Redesigning a minibinder against a SiaC family protein

The target was a bacterial SiaC family regulatory phosphoprotein domain-containing protein.

Target sequence: MDNLIIEATRSSPAIQFDADRHYLSICGESYPENAAAFYAPVFAWLKAFLAGLNDPATAVQVNLEIRYLNSSSTKVMLNFLDLLEQAAQDGKQIRVHWFYDPDNEAVLECGQDFSEELQALTFKLVEKG

Starting minibinder: GIIDEQYAAYEELLEGLDDRAFVKLYPILRRVRRMSTAAEARAVFREIDARVAEYFREVDAAR

Predicted structure:
Amino acid sequence: MDNLIIEATRSSPAIQFDADRHYLSICGESYPENAAAFYAPVFAWLKAFLAGLNDPATAVQVNLEIRYLNSSSTKVMLNFLDLLEQAAQDGKQIRVHWFYDPDNEAVLECGQDFSEELQALTFKLVEKG
Amino acid sequence: GIIDEQYAAYEELLEGLDDRAFVKLYPILRRVRRMSTAAEARAVFREIDARVAEYFREVDAAR
């Protein structure tokens, strides 16, 4: 399947999803005017990618470096993590790294709060630096 | 159903708070999606009520 590459803007993050490397990256700030429209191709890609993961030994790395989320993006990100959590419960090996700047306590707390719902998904808080 | 209507009402309530409060409280509301009984769902709604009340007390104490 093709990779998904979306360039960052002032209000939306960069998306770099690489199917062959099993590497997914979201980086930047997220307060797009229409979060549903911006993230629709992201969810479509992720669902197709996860459905094609047939080898349980294949590991997927997900790097999330999001410096700011408005409320609509927060809902989207939680739904994104739900899909990863369900895949992990189904036996797929998925590791999420949540990057935070030590000077940005709000992003650290956001990652901590998001991780509280996760059971099977490996979710690691990673200090930038 | 009634639980669905309550969920939507609480979602709207939380969307009226600032983004940081939303980040803290919305994951709690989402637990309703995993509850199998109305009693469990209502317990989550009561927890949201308590936390929203705490949020407003902290806002009032700050200014």

All structures here were computed, as was every verdict on whether binding rose, fell or held steady; nothing was measured.

In the first round, Glu15→Trp, Pro27→Tyr and Arg30→Phe left the binder's predicted hold on the target looser than that of the starting design, which remained the incumbent. Neither sequence could be placed reliably on the target, so no contacts explained how these three aromatic side chains fared.

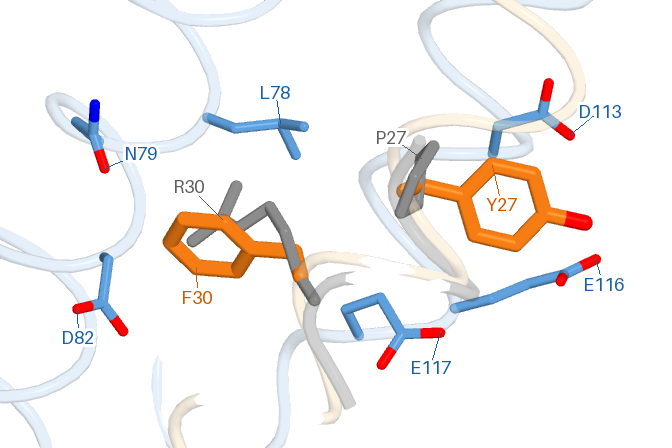
Pro27→Tyr and Arg30→Phe with target Leu78, Asn79, Asp82 and Glu117, showing old side chains in gray, new ones in orange and target residues in blue. These views use one predicted model apiece and draw its polar contacts as dashes; some don't hold up in repeat predictions, and the text doesn't count them.

With the starting design as the baseline, Lys24→Ser raised predicted affinity and became the incumbent. The binder now had a credible placement, in which Ser24, on its second helix, just grazed target Asp113. So faint a contact did not account for the gain.

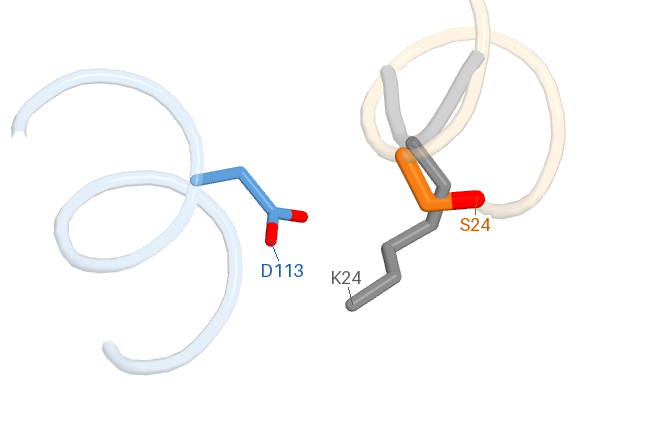
Lys24→Ser with target Asp113.

Next the binder was altered by Tyr26→Lys, and its modelled grip loosened greatly. The tyrosine, also on the second helix, had rested against target Lys75 and Leu78; with lysine, no dependable binding position emerged. An aromatic ring can cover both a leucine and the hydrocarbon stem of a lysine, whereas the replacement probably brought like charges together.

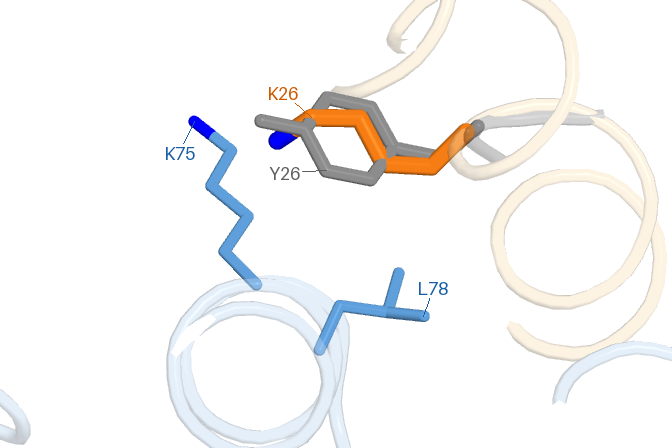
Tyr26→Lys with target Lys75 and Leu78, the variant overlaid on the earlier pose.

In the variant combining Phe22→Arg, Ser24→Lys and Pro27→Leu, predicted recognition of the target was far poorer than in the incumbent. The placement became uncertain. Binder Phe22 had lain against target Ser71, Thr74 and Lys75, and Pro27 against Leu78, Phe114 and Glu117. Arginine beside Lys75 was a plausible liability, but the three replacements could not be separated.

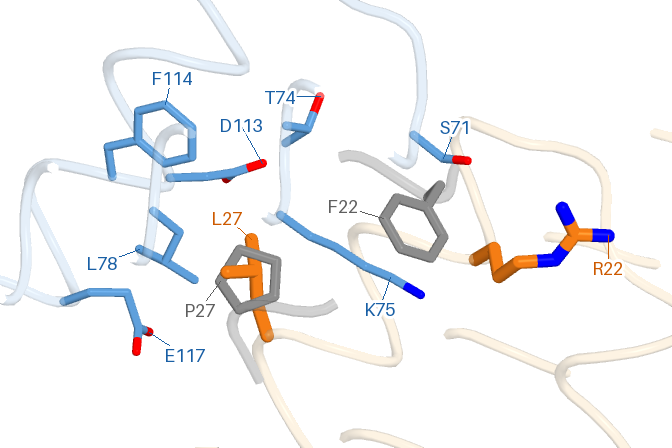
Phe22→Arg and Pro27→Leu with target Ser71, Thr74, Lys75, Leu78, Phe114 and Glu117.

Pro27→Val left the predicted hold much tighter and was carried forward. Valine kept proline's contacts with target Leu78, Phe114 and Glu117 and added Asp113, while binder Asp19 lost touch with target Asn70. Proline lacks the backbone hydrogen that helps hold a helix together, so valine may have steadied the second helix while remaining compact enough for this partly hydrophobic patch.

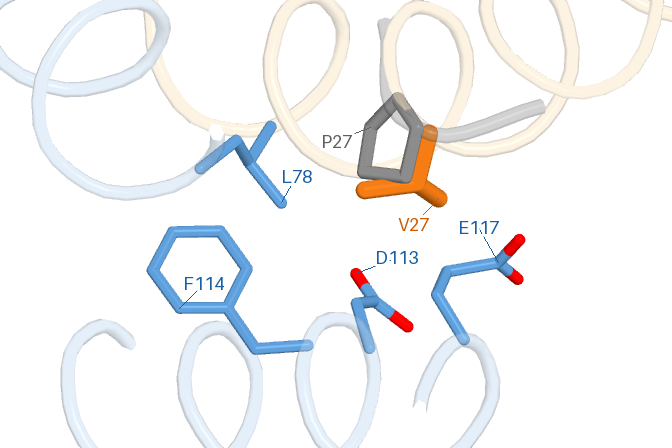
Pro27→Val with target Leu78, Asp113, Phe114 and Glu117.

Against this new baseline, Gly1→Ser, Asp19→Glu and Ser24→Lys together raised predicted affinity, and all three joined the incumbent. Like the glycine before it, Ser1 made no lasting contact. Glu19 preserved the aspartate's hydrogen bond and packing with target Tyr68, and the restored Lys24 formed a salt bridge with target Asp113. Binder Val23 also reached target Phe114, and Arg30 gained a hydrogen bond to the backbone of target Leu78.

No replacement could be credited alone. Since removing Lys24 had helped earlier, its value may depend on the surrounding sequence.

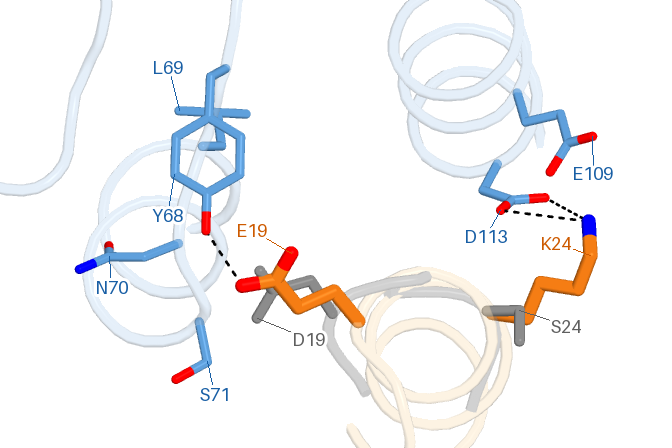
Asp19→Glu and Ser24→Lys with target Tyr68, Asn70, Glu109 and Asp113.

The binder was then altered by Ala38→Glu. Its computed grip stayed about as it was, and the incumbent stood. Neither side chain at this third-helix position engaged the target consistently, so the added charge apparently had little to act on.

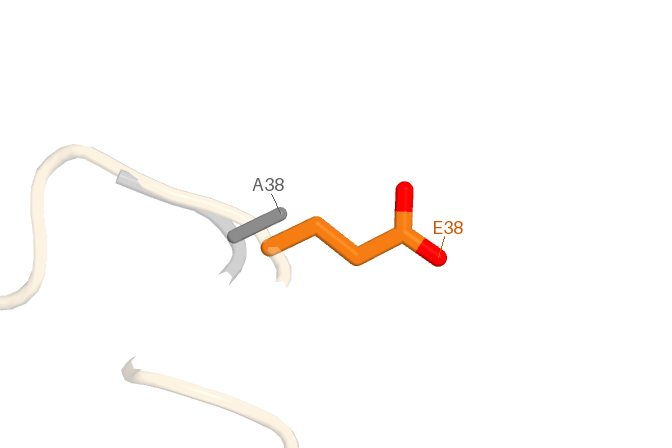
Ala38→Glu, with no target residue near enough to draw.

In the Val23→Thr variant, predicted recognition roughly equalled the incumbent's, and valine was retained. Threonine kept the contacts with target Asp113 and Phe114 but exchanged Cys110 for Thr74. Binder Lys24 gained a salt bridge to target Glu109, while Arg30 lost its bond to the target backbone. Valine and threonine share a small, branched shape, which may matter more here than polarity.

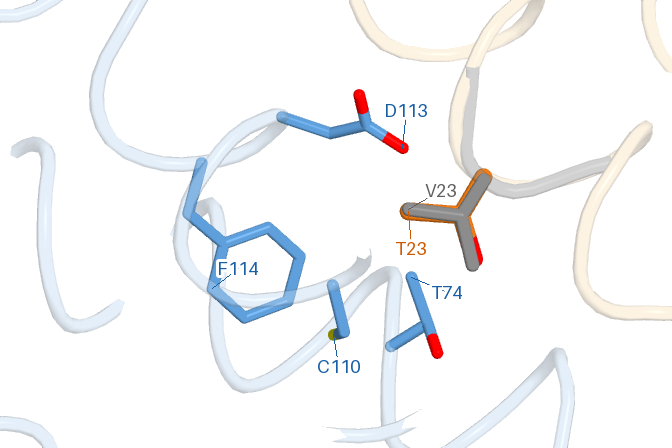
Val23→Thr with target Thr74, Cys110, Asp113 and Phe114.

Arg30→Leu left the modelled hold far looser than the incumbent's. The arginine had hydrogen-bonded to target Asn79 and the Leu78 backbone and formed a salt bridge with Asp82. Leucine could only lean against Leu78 and Asp82.

Other contacts shifted too: binder Glu19 left target Tyr68, and Arg20 left Ala106. New salt bridges from binder Arg20 to Asp113 and Arg34 to Asp82, plus a hydrogen bond from Tyr26 to Asn79, did not compensate. This polar spot seemed to need arginine's charged, hydrogen-bonding tip.

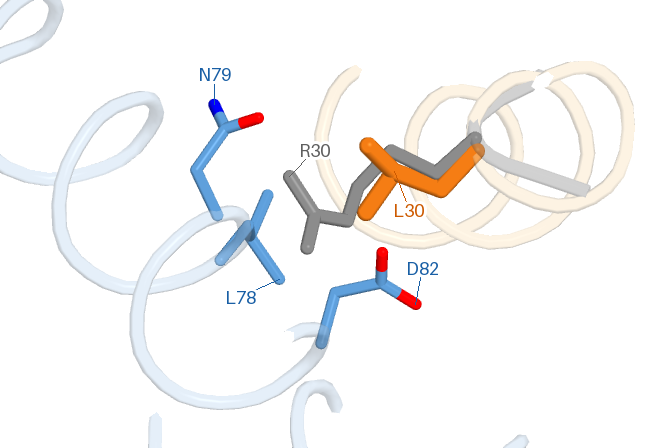
Arg30→Leu with target Leu78, Asn79 and Asp82, the earlier binder overlaid on the new pose.

Glu12→Arg kept predicted affinity near baseline and was not adopted. Position 12, on the binder's first helix, had no persistent partner on the target before or after, which probably explains why reversing its charge was tolerated.

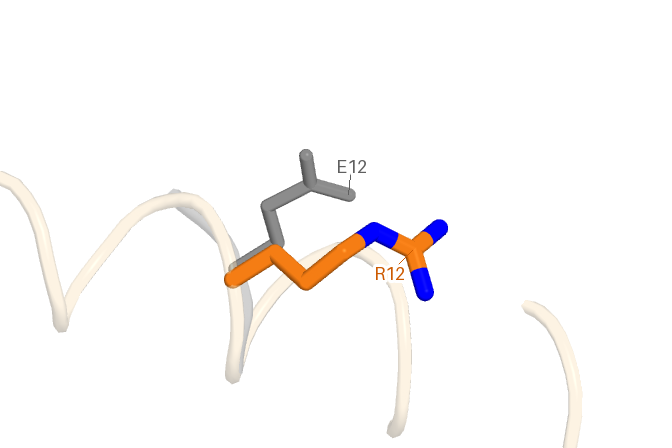
Glu12→Arg, with no target residue in drawing range.

The following round altered the binder by Glu19→Lys, Phe22→Tyr and Val27→Leu, and its predicted grip slackened sharply. Lys19 gave up target Tyr68 for a hydrogen bond to the Leu69 backbone. Tyr22 still met target Ser71 and Thr74 but no longer Lys75, while Leu27 had the same partners as valine.

Binder Glu11, Arg20 and Val23 also lost their packing against target Lys75, Ala106 and Cys110, respectively, although Lys24 gained a salt bridge to Glu109. The bulkier side chains may have disturbed the fit, but none was tested alone.

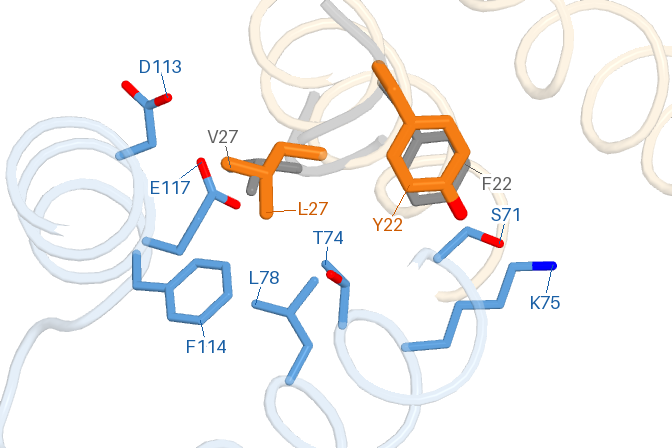
Phe22→Tyr and Val27→Leu with target Ser71, Thr74, Lys75, Leu78, Asp113 and Glu117.

With Glu15→Gln, Tyr26→Glu and Arg33→Lys, computed recognition was much poorer than in the incumbent. Neutral Gln15 lost the salt bridge to target Lys75 and only brushed that residue and Ser71. Lys33 skimmed target Asn79, to which arginine had hydrogen-bonded. Glu26 still touched target Lys75 and Leu78, but offered no ring to cover them. Binder Glu11 stopped packing against Lys75, and Arg30 lost its backbone bond. Any of these changes could have contributed.

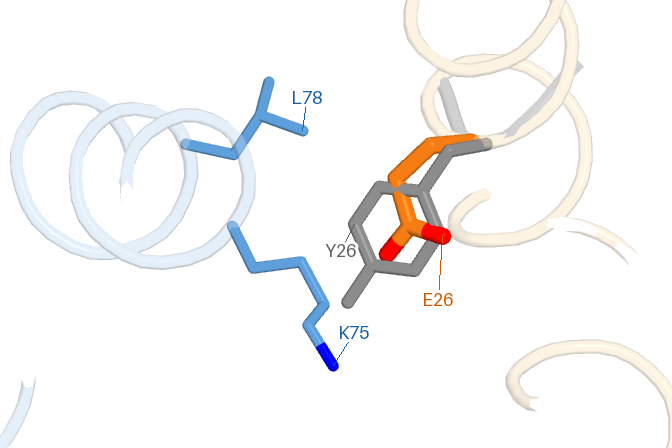
Tyr26→Glu with target Lys75 and Leu78.

Ala8→Asp left the predicted hold essentially as it was, so alanine stayed. Neither residue at this first-helix position kept contact with the target. Binder Arg30 again lost its hydrogen bond to the target Leu78 backbone, suggesting that this particular bond was dispensable.

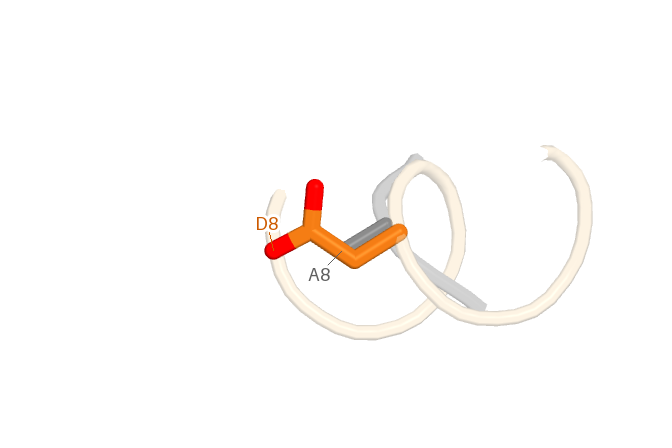
Ala8→Asp, with no target residue close enough to show.

Measured against the incumbent in the model, Tyr26→Trp lowered predicted affinity steeply. Tyrosine's seat on target Lys75 and Leu78 gave way to an uncertain placement of the whole binder. Taken with the lysine result, this suggested that the site depends on tyrosine's size and shape, and that a larger aromatic ring is no substitute.

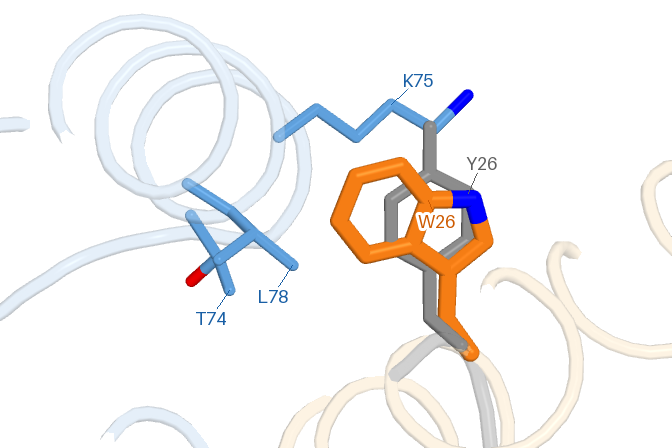
Tyr26→Trp with target Thr74, Lys75 and Leu78.

The binder next received Glu15→Arg, Phe22→Ala and Lys24→Ile, which greatly loosened its modelled grip. No trustworthy complex resulted. Arg15 put a positive charge where glutamate had paired with target Lys75, Ala22 removed the ring lying on target Ser71, Thr74 and Lys75, and Ile24 could not form a salt bridge with target Asp113. Their separate costs were unknown.

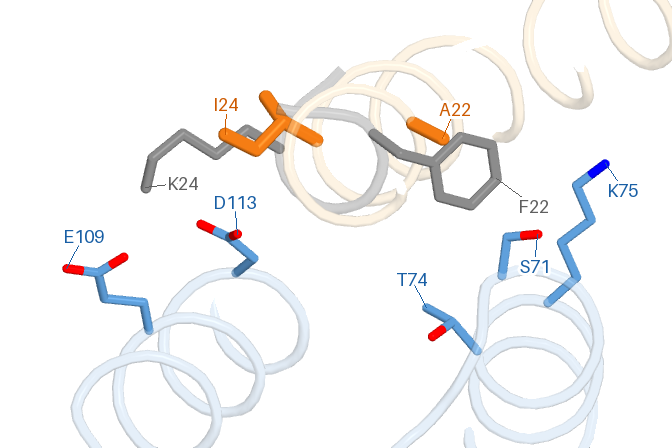
Phe22→Ala and Lys24→Ile with target Ser71, Thr74, Lys75, Glu109 and Asp113.

In the Arg31→Tyr variant, predicted recognition fell far below the incumbent's. The arginine, on the second helix, had lain along target Glu117 and formed a salt bridge with it; tyrosine made only glancing contact with Glu116 and Glu117. Binder Arg30 picked up a salt bridge to Glu117, and Lys24 one to Glu109, without rescuing the design. This acidic stretch appeared to favor a positive partner at position 31 itself.

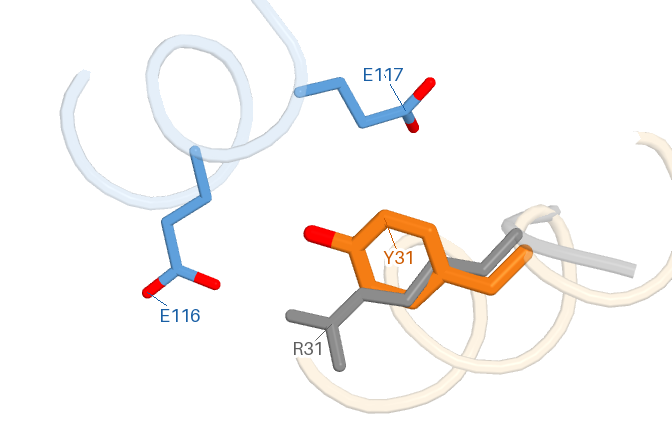
Arg31→Tyr with target Glu116 and Glu117.

Glu11→Arg, Arg20→Lys and Lys24→Arg left the predicted hold much looser, and the binder's position became unreliable. Binder Glu11 had paired with target Lys75, Arg20 with Glu109 while resting on Glu105 and Ala106, and Lys24 with Asp113. Reversing the charge beside Lys75 was the likeliest problem on chemical grounds, but the other two replacements, which preserved charge, could not be cleared.

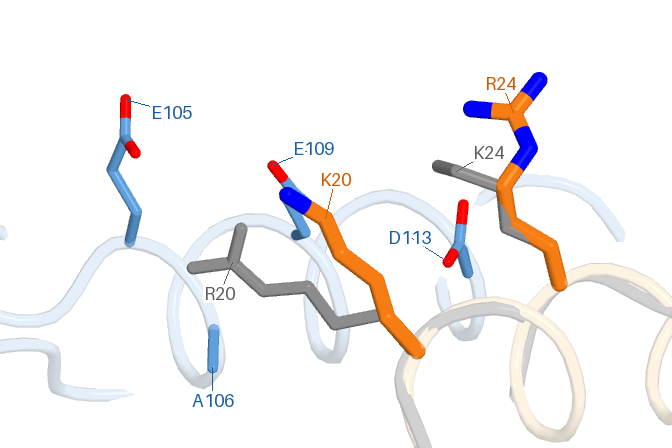
Arg20→Lys and Lys24→Arg with target Glu105, Ala106, Glu109 and Asp113, the variant overlaid on the earlier pose.

With the same incumbent as the baseline, Glu11→Pro, Arg31→Val and Arg33→Asp lowered computed affinity drastically. The model found no convincing placement. The replacements removed the side chains that had formed salt bridges with target Lys75 and Glu117 and hydrogen-bonded to Asn79. Proline may also have distorted the binder's first helix, though no single cause was isolated.

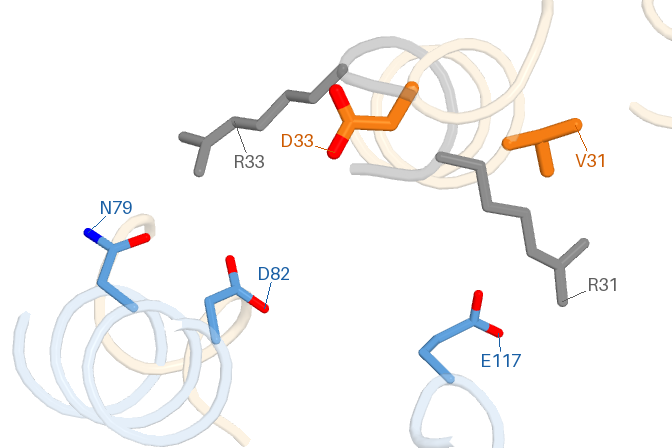
Arg31→Val and Arg33→Asp with target Asn79, Asp82 and Glu117, the variant overlaid on the earlier pose.

The binder was also altered by Arg20→Phe, Val27→His and Arg31→Lys. Its predicted grip weakened severely, and its position on the target was again unresolved. Phenylalanine could not replace the salt bridge to target Glu109, and histidine brought a larger, polar ring to valine's place beside target Leu78. Lys31 retained the charge suited to target Glu117, but whether it would suffice alone remained open.

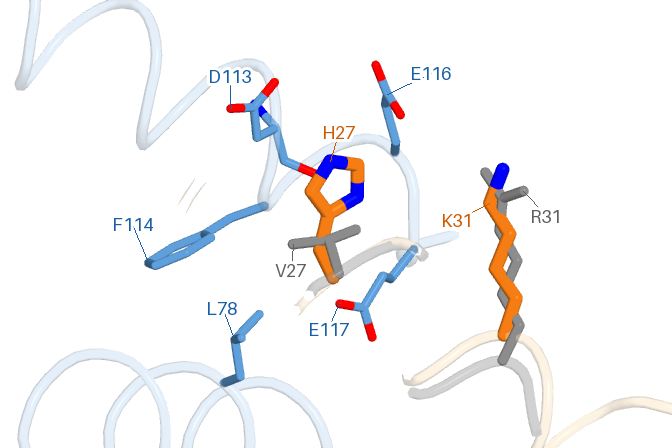
Val27→His and Arg31→Lys with target Leu78, Asp113, Phe114, Glu116 and Glu117.

The best design overall came from the sixth round. It carried Gly1→Ser, Asp19→Glu and Pro27→Val, with Lys24 back as it began. It was predicted to bind far better than the starting design, through a confidently modelled interface.

Final sequence: SIIDEQYAAYEELLEGLDERAFVKLYVILRRVRRMSTAAEARAVFREIDARVAEYFREVDAAR

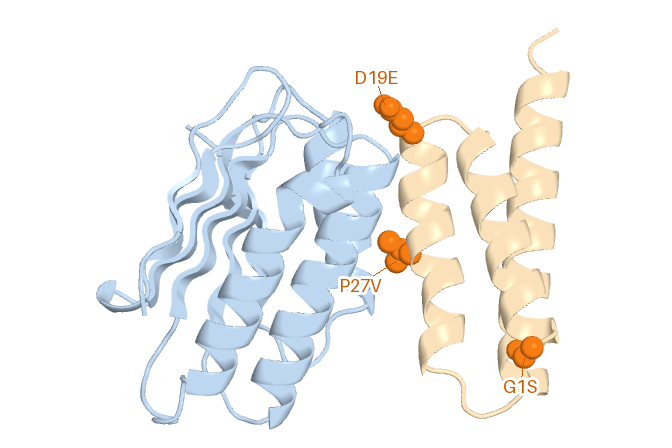
The final complex, with the target in pale blue, the binder in pale orange and side chains that differ from the start as orange spheres.

For this target, the predictions favor a binder helix with a closely fitted, mostly nonpolar center. Phe22 and Tyr26 cover the target surface from Ser71 to Leu78, while small, branched residues at 23 and 27 sit beside target Asp113. Valine at 27 gave the clearest single gain, and threonine was tolerated at 23.

Around that center, the favored design matches the target's charges. Binder Glu11 and Glu15 pair with target Lys75, while Arg20 pairs with Glu109, Lys24 with Asp113, Arg30 with Asp82, and Arg31 and Arg34 with Glu117. Binder Glu19 hydrogen-bonds to target Tyr68, and Arg30 and Arg33 to Asn79. Single replacements support Tyr26, Arg30 and Arg31 most directly; the case for the others rests on contacts and combined changes.

The predictions argue against proline at 27, lysine or tryptophan at 26, leucine at 30 and tyrosine at 31, and more tentatively against bulky residues at 27 or positive charges facing target Lys75. Binder positions 8, 12 and 38 accepted new charges but offered no gain.